# Designing a minibinder against a bacterial NUDIX hydrolase

The site on this bacterial NUDIX hydrolase poses a problem of mixed chemistry. It consists largely of loops, in which acidic and basic side chains lie among glycines and aromatic rings. A binder, here a helical protein of 69 residues, must replace the water around these polar groups while fitting an irregular surface.

Target sequence: MTHWSERFRAIVSVYLILLNDQGDVLLLRRSNTGYKDGELGLPAGHVDGEEELMQAMQREAQEEVGIDLDPADLSLAHVMHRYCGDHERLDFFFTARKWSGEPSNCERDKCSELIWAPMDQLPEDVIDYYRQAFEKIREGEVYSAFDWADKIR

Starting binder: QPPLSLDEAVAKSLAIHQESKANKDINGVSRISELAKAHRVKDYAAVIEEVKKLDPSFAEAHENYLRAQ

Here is the predicted structure of the unmutated complex.
């Protein structure tokens, strides 16, 4: 019998698709993080445990871009099961069109710029699994797998 | 092109880690991950564990990489 503490575990992360009145999404350029530096991503972070997903999204949004989100204004848009070779991730993408405060760079040591970009004309340097998530969301797909092809064959 | 063997992947990964450490470059693990993907390494988890055995400083570098995602 497998004890619950011996079960497979994945890293759970939340991602914010913040949409303004023009329908542009807020992107963050990674800098000095050790992962995909120079590429564009979203406000995002790990779920810390004993923390509901929308609470985690609210916390990351405040920490990274200084806005206040009401969980009632978050909608789950997509879930991605990502294969990373030595671990797996479940990525939860939330959309929000309403918030308090003005987005600003609250982590200047890890983010070099904030930009607004159209979701249907994303910059070429958007991180690849974000690009897949945006495409799937536009197609109305709730779920996708990323980088499983080589694992499956 | 054939996948790298475990020994080849470990050697290349260790070299990348040690060069990155010497240069104080925090992107070493990311390059190791991309190398493993490009060369279709079959057991990347095993590569990670072997590099940790050969250079224990890799454990912290790898943990920092996981947190940075």
């Amino acid at each position: 019998m497998t004890h619950w503490s011996e079960r497979f575990r994945a890293i759970v992360s939340v991602y914010l698709i913040l949409l303004n009145d023009q329908g542009d999404v807020l992107l963050l350029r990674r800098s000095n993080t050790g992962y995909k530096d120079g590429e564009l991503g979203l406000p995002a972070g790990h779920v810390d445990g004993e923390e509901e997903l929308m609470q985690a999204m609210q916390r990351e949004a405040q920490e990274e871009v200084g806005i206040d989100l009401d969980p009632a204004d978050l909608s789950l848009a997509h879930v991605m099961h990502r294969y990373c070779g030595d671990h797996e991730r479940l990525d939860f993408f939330f959309t929000a069109r309403k918030w308090s405060g003005e987005p600003s760079n609250c982590e200047r040591d890890k983010c070099s710029e904030l930009i607004w970009a159209p979701m249907d004309q994303l910059p070429e340097d958007v991180i690849d699994y974000y690009r897949q998530a945006f495409e799937k969301i536009r197609e109305g797909e709730v779920y996708s797998a990323f980088d499983w092809a080589d694992k499956i064959r | 092109q054939p996948p790298l063997s475990l020994d080849e992947a470990v050697a290349k990964s260790l070299a990348i880690h040690q060069e990155s450490k010497a240069n104080k470059d925090i992107n070493g693990v990311s390059r190791i991950s991309e190398l493993a993907k490009a060369h279709r390494v079959k057991d990347y988890a095993a590569v990670i564990e072997e590099v940790k055995k050969l250079d224990p400083s890799f454990a912290e570098a790898h943990e920092n990489y996981l947190r940075a995602q």

All structures and outcomes described here are computed, with each modelled interface evaluated and nothing measured. Each mutant is made from, and compared with, the best design so far, called the incumbent.

## 1. Q69S

In terms of predicted binding, Q69S improves on the incumbent and is carried forward. The binder's terminal residue gives up its hydrogen bond to target Arg82 but still touches Tyr35 and bonds to His46 and Arg89, now also making a backbone hydrogen bond with the latter. A short polar side chain may fit here more easily.

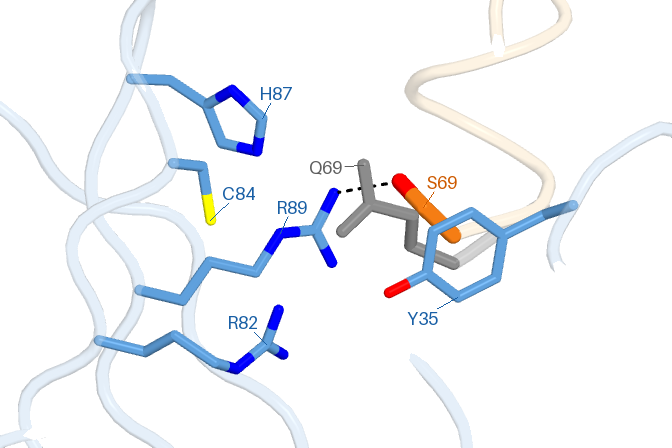
Q69S with target Tyr35, Arg82 and Arg89, showing the old side chain in gray, the new one in orange and target residues in blue. Dashes in these pictures mark polar contacts in a single prediction; the text follows the consensus of the predictions, so the two can differ.

## 2. S30E and R67D

The model reports essentially unaltered binding for S30E with R67D, and neither is kept. Binder Glu30 rests against target Tyr35 and hydrogen-bonds to the Lys36 backbone, where serine hardly reached, while position 67 only grazes target His46 either way. Losses elsewhere, including binder Lys37's salt bridge to target Asp128, may offset the new contacts.

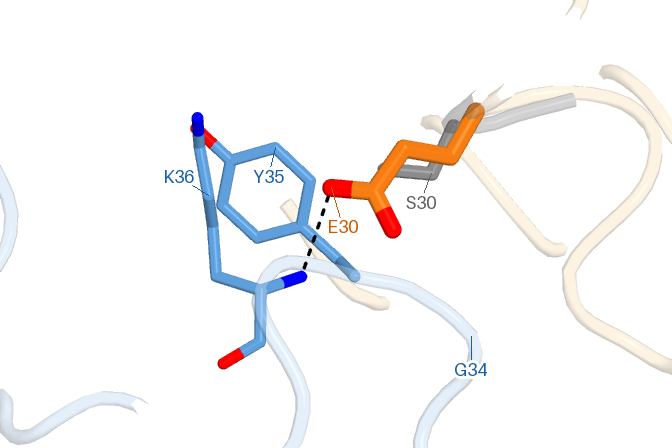
S30E beside target Gly34, Tyr35 and Lys36.

## 3. K37I

After K37I, the binder is predicted to hold the target far more loosely than the incumbent does. Binder Lys37 forms salt bridges with target Asp128 and Asp147, whereas the mutant cannot be placed reliably. Isoleucine presumably fails because it offers these carboxylates no countercharge.

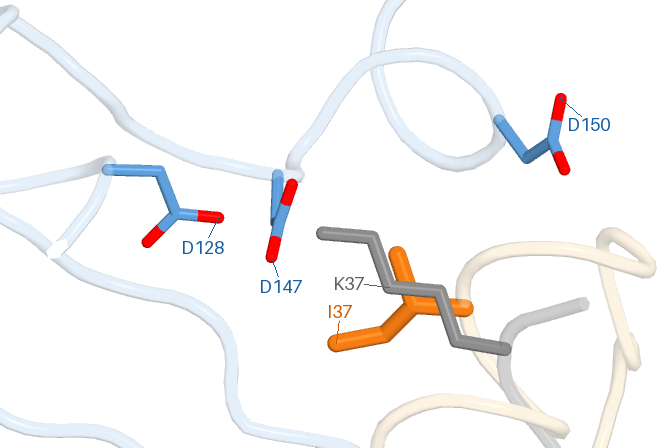
K37I with target Asp128, Asp147 and Asp150.

## 4. Y44V and Y65H

Following Y44V and Y65H, the modelled complex shows impaired binding. Binder Val44 still meets target Gly85 and Asp86, and binder His65 still meets target Tyr35, but contacts with target Gly34 and Asp128 lapse elsewhere. Both replacements are smaller and may fit less snugly, although their effects cannot be separated.

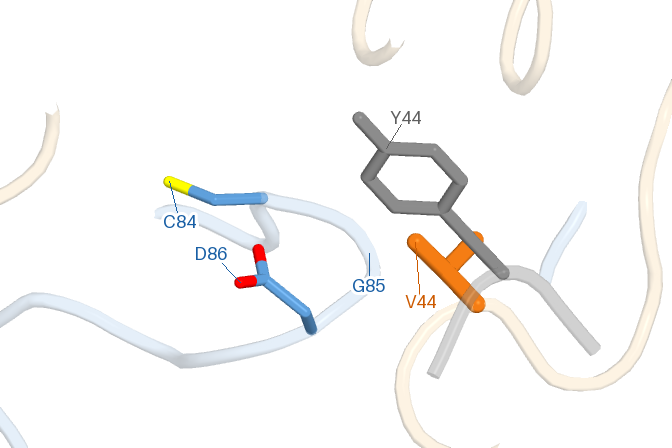
Y44V near target Cys84, Gly85 and Asp86.

## 5. S30E

For predicted binding, S30E alone is neither a gain nor a loss, and the incumbent stands. The glutamate again engages target Tyr35 and the Lys36 backbone, and the binder again loses contacts with target Gly34, Asp86 and Asp128. This apparent trade therefore does not require R67D.

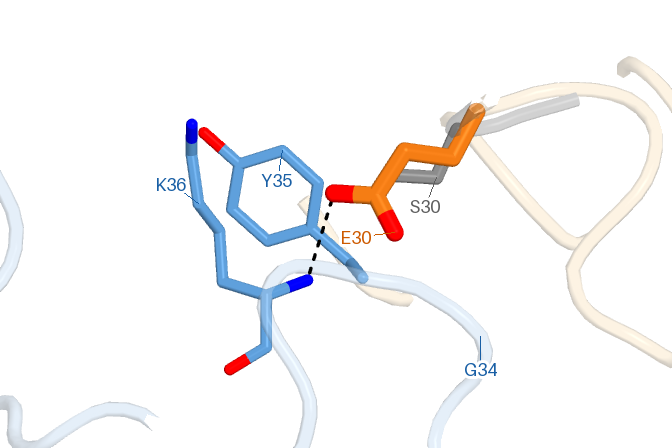
S30E with target Gly34, Tyr35 and Lys36.

## 6. I26V, R40M and A45M

Model output for I26V, R40M and A45M indicates severely impaired binding, with no dependable bound arrangement. In the incumbent, binder Ile26 lies along target Asn32, Thr33 and Gly34, binder Ala45 touches target Asp86, and binder Arg40 skims target Arg153. Lost loop coverage or crowding by Met45 could be responsible, but no mutation is isolated.

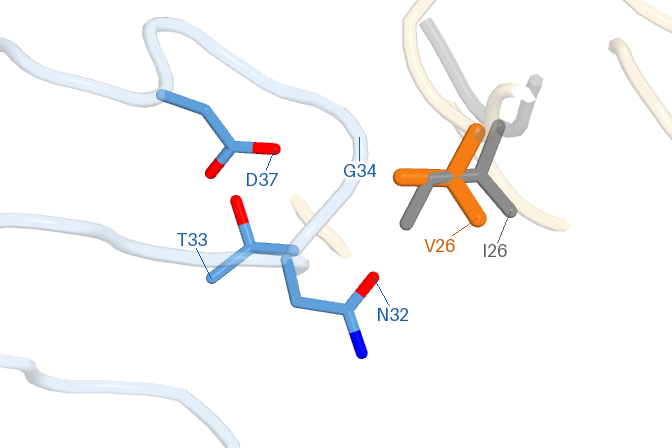
I26V beside target Asn32, Thr33, Gly34 and Asp37.

## 7. Y44I

With Y44I, the binder is expected to grip more loosely than the incumbent. Position 44 still touches target Gly85 and Asp86, so the contacts do not explain the decline. Isoleucine, like valine, branches at the β-carbon, which may suit the binder's third helix or this close approach poorly.

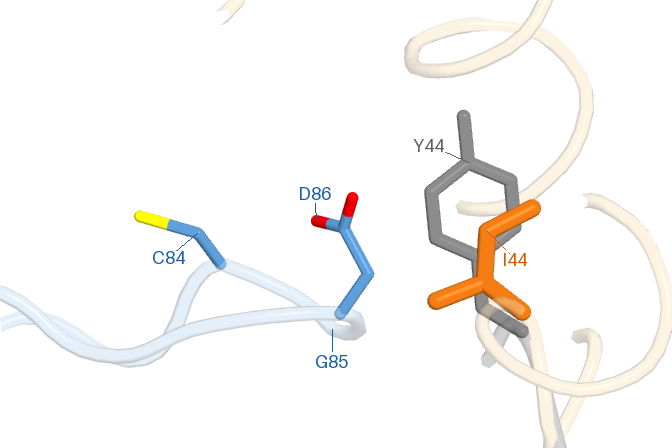
Y44I near target Cys84, Gly85 and Asp86.

## 8. S30E and S33Y

Following S30E and S33Y, the complex shows improved predicted binding, and both enter the incumbent. Binder Tyr33 reaches target Cys84 and Gly85, where serine had no stable contact. Binder Glu30 lies against target Tyr35 and Lys36 and bonds to the latter's backbone, while the salt bridge to target Asp128 disappears. Since S30E alone is neutral, the added ring probably supplies the gain, perhaps aided by the glutamate.

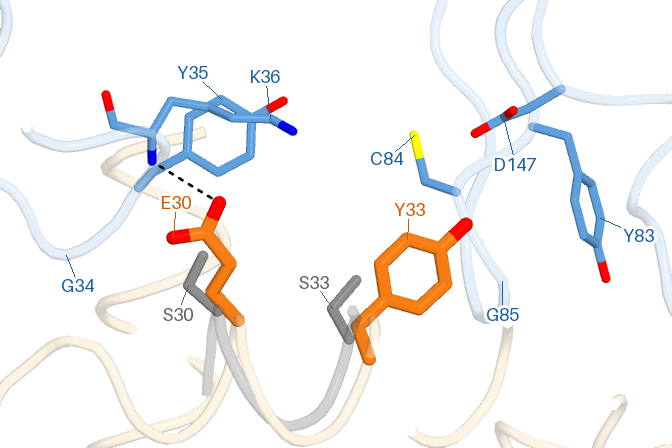
S30E and S33Y with target Tyr35, Lys36, Cys84 and Gly85.

## 9. N27K and R40K

N27K with R40K leaves predicted binding level with the incumbent, and neither is retained. Binder position 27 loosens its contact with target Gly34, while Lys40 preserves arginine's charge and its contact with target Ile152. Binder Tyr33 shifts from target Cys84 toward Asp86 and His87, hydrogen-bonding to the aspartate without net benefit.

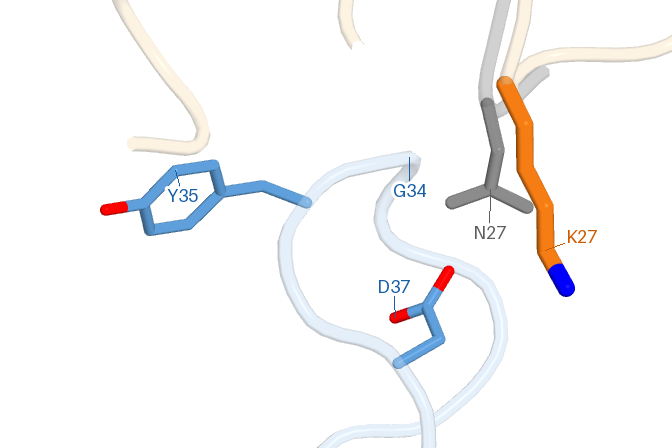
N27K near target Gly34, Tyr35 and Asp37.

## 10. E30H, K42Q and Y65S

For E30H, K42Q and Y65S, the model gives greatly impaired binding. Binder His30 stays against target Tyr35 and Lys36 but loses the backbone hydrogen bond, Gln42 leaves target Ile152, and Ser65 no longer reaches target Tyr35. Losing the aromatic contact is a plausible cause, though all three may contribute.

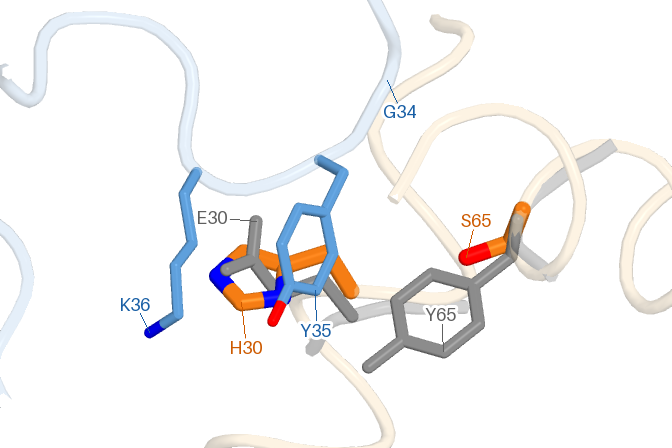
E30H and Y65S beside target Gly34, Tyr35 and Lys36.

## 11. Y65V

After Y65V, the binder's predicted hold is looser than the incumbent's. Valine still touches target Tyr35, but probably covers less of its ring. That reading also fits the mutants carrying histidine or serine here, and suggests that a large aromatic partner is preferred.

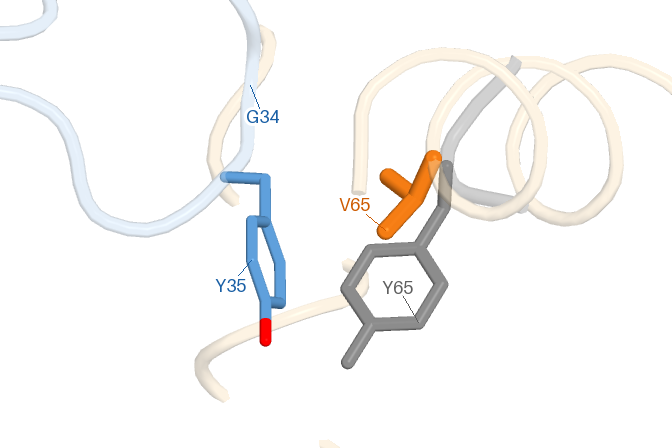
Y65V with target Gly34 and Tyr35.

## 12. I26E and L66V

Following I26E and L66V, the computed complex binds much more weakly. Binder Glu26 abandons the contacts with target Asn32, Thr33 and Gly34 and brings its negative charge near target Asp37, a likely repulsion. Binder Val66 keeps leucine's contacts with target His87 and Arg89, but may share the blame. Elsewhere, binder Glu30 leaves target Tyr35, and Ser69 loses a hydrogen bond to target Arg89.

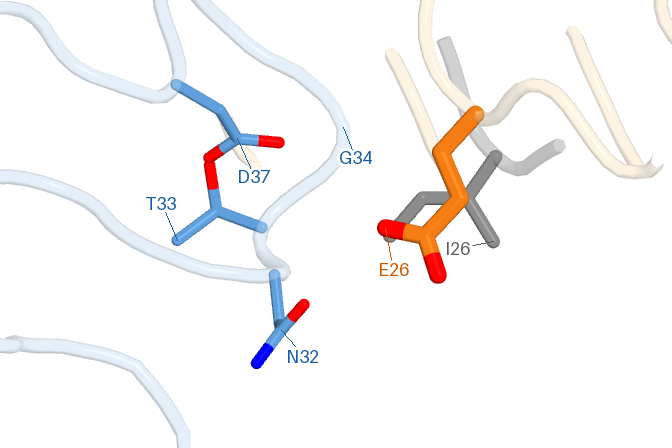
I26E near target Asn32, Thr33, Gly34 and Asp37.

## 13. Y44M and I48M

In terms of predicted binding, Y44M with I48M is an improvement and becomes the incumbent. Binder Met44 keeps the contacts with target Gly85 and Asp86, and position 48 remains marginal. Flexible methionine may settle where β-branched residues do not, although either mutation could be responsible. Binder Tyr33 also moves to target Asp86 and His87, but that shift accompanies the neutral ninth mutant too.

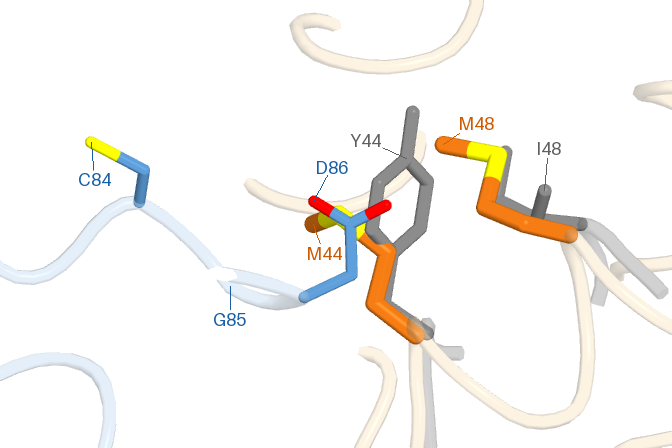
Y44M and I48M beside target Cys84, Gly85 and Asp86.

## 14. R67D

Model output for R67D shows unaltered binding, so the incumbent remains. Both side chains only brush target His46. Indifference to a charge reversal suggests that binder position 67 lies at the edge of the interface.

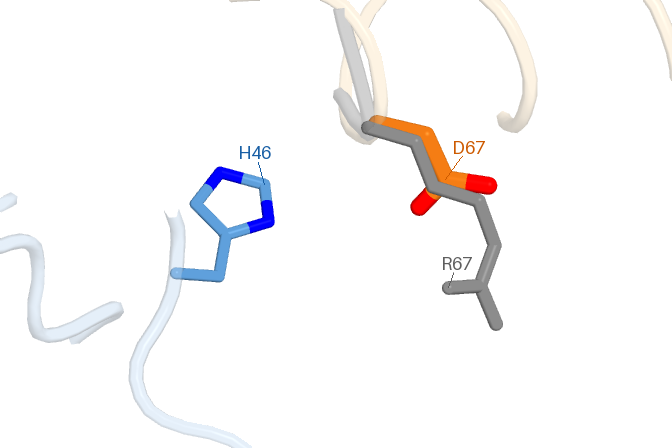
R67D near target His46.

## 15. K24G, H62Y and R67D

After K24G, H62Y and R67D, the binder is predicted to hold on more tightly, and all three are adopted. Binder Tyr62 hydrogen-bonds to target Asp86 as histidine did, position 24 has no lasting contact, and Asp67 stays peripheral. Binder Leu66 loses its backbone bond to target Arg89. The contacts leave the gain unexplained. With R67D neutral alone, better bonding geometry at Tyr62 or a relaxed loop at Gly24 are the likelier causes.

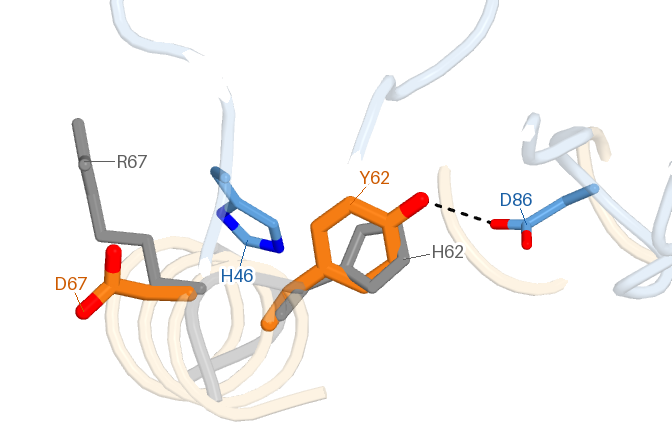
H62Y and R67D with target His46 and Asp86.

## 16. E30R and L66V

Following E30R and L66V, the modelled complex shows sharply impaired binding. Binder Arg30 loses the contacts with target Tyr35 and Lys36, possibly repelled by the lysine. Position 66 switches its backbone hydrogen bond from target His46 to Arg89, and binder Tyr33 leaves target His87. Both mutants containing L66V fare very poorly, but neither isolates it.

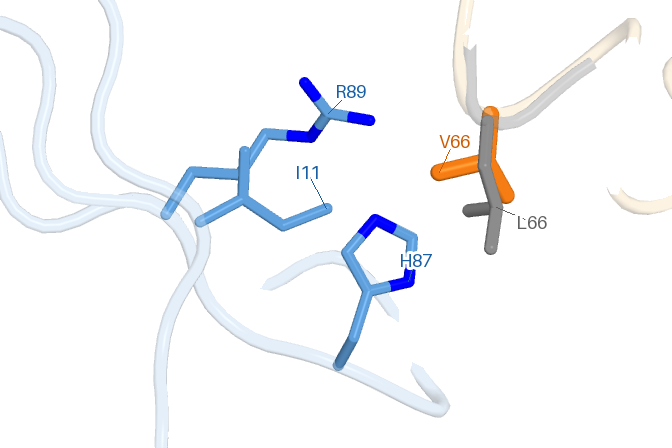
L66V near target Ile11, His87 and Arg89.

## 17. K37L and Y65R

K37L with Y65R is a large step backward in predicted binding, and the model finds no trustworthy placement. The mutations remove binder Lys37, now salt-bridged to target Asp147 and Asp150, and the ring facing target Tyr35. Given the result of K37I, the lost charge may be sufficient cause.

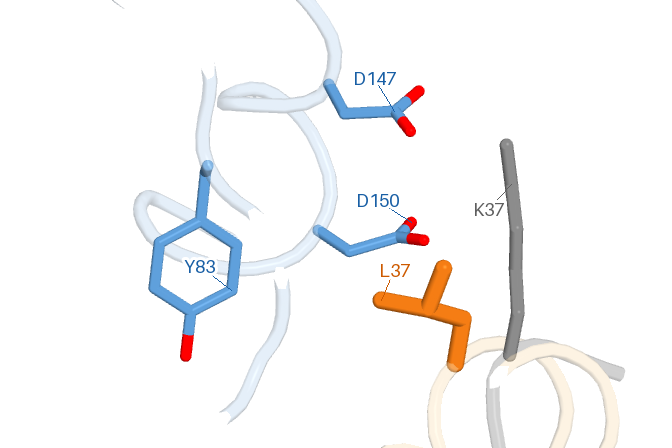
K37L with target Tyr83, Asp147 and Asp150.

## 18. E30A and A68G

The model returns impaired binding for E30A with A68G. Binder Ala30 reaches neither target Tyr35 nor Lys36. Binder Gly68 keeps the backbone hydrogen bond to target Arg30 but loses contact with Thr33, and may also loosen the helix end. Either truncation could account for the decline.

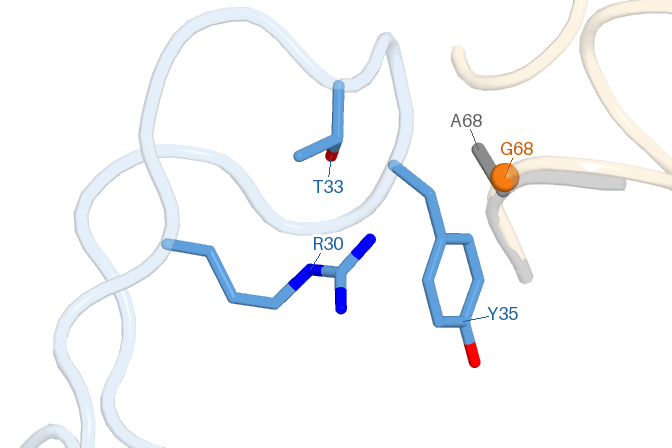
A68G beside target Arg30, Thr33 and Tyr35.

## The final design and what the target favors

The best design is the fifteenth mutant, which carries K24G, S30E, S33Y, Y44M, I48M, H62Y, R67D and Q69S. It is predicted to bind far better than the starting binder, through a confidently modelled interface.

Final binder: QPPLSLDEAVAKSLAIHQESKANGDINGVERIYELAKAHRVKDMAAVMEEVKKLDPSFAEAYENYLDAS

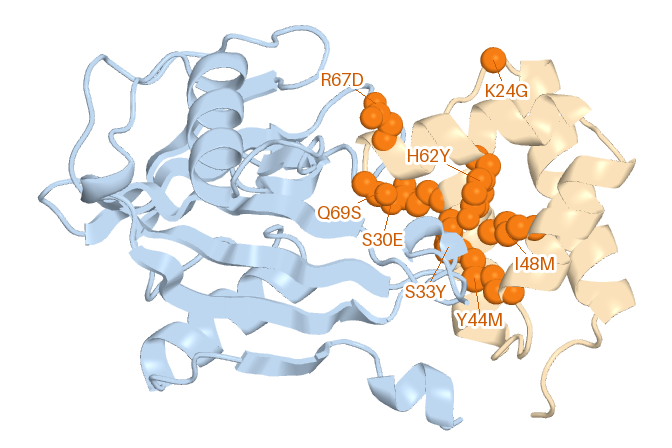
The final complex, with the target in pale blue, the binder in pale orange and side chains that differ from the start as orange spheres.

The predictions favor a positive charge at binder position 37, facing target Asp147 and Asp150. Around target Gly85, Asp86 and His87, they favor Tyr33 and Tyr62 as hydrogen-bond donors and a side chain without β-branching at position 44, where methionine succeeds alongside Met48.

Along the target loop from Asn32 to Lys36, the preferred binder offers nonpolar Ile26, aromatic Tyr65 and a glutamate at position 30, although that glutamate brings no gain alone. At the binder's C-terminus, Leu66, Ala68 and the small, polar Ser69 make backbone hydrogen bonds with target Arg30, His46 and Arg89, while position 67 tolerates either charge.

The models most clearly disfavor a hydrophobic replacement for binder Lys37, β-branching at position 44 and a small side chain at 65. On evidence from combined mutations only, they also argue against an acid at binder position 26, valine at 66, and replacing Glu30 or Ala68.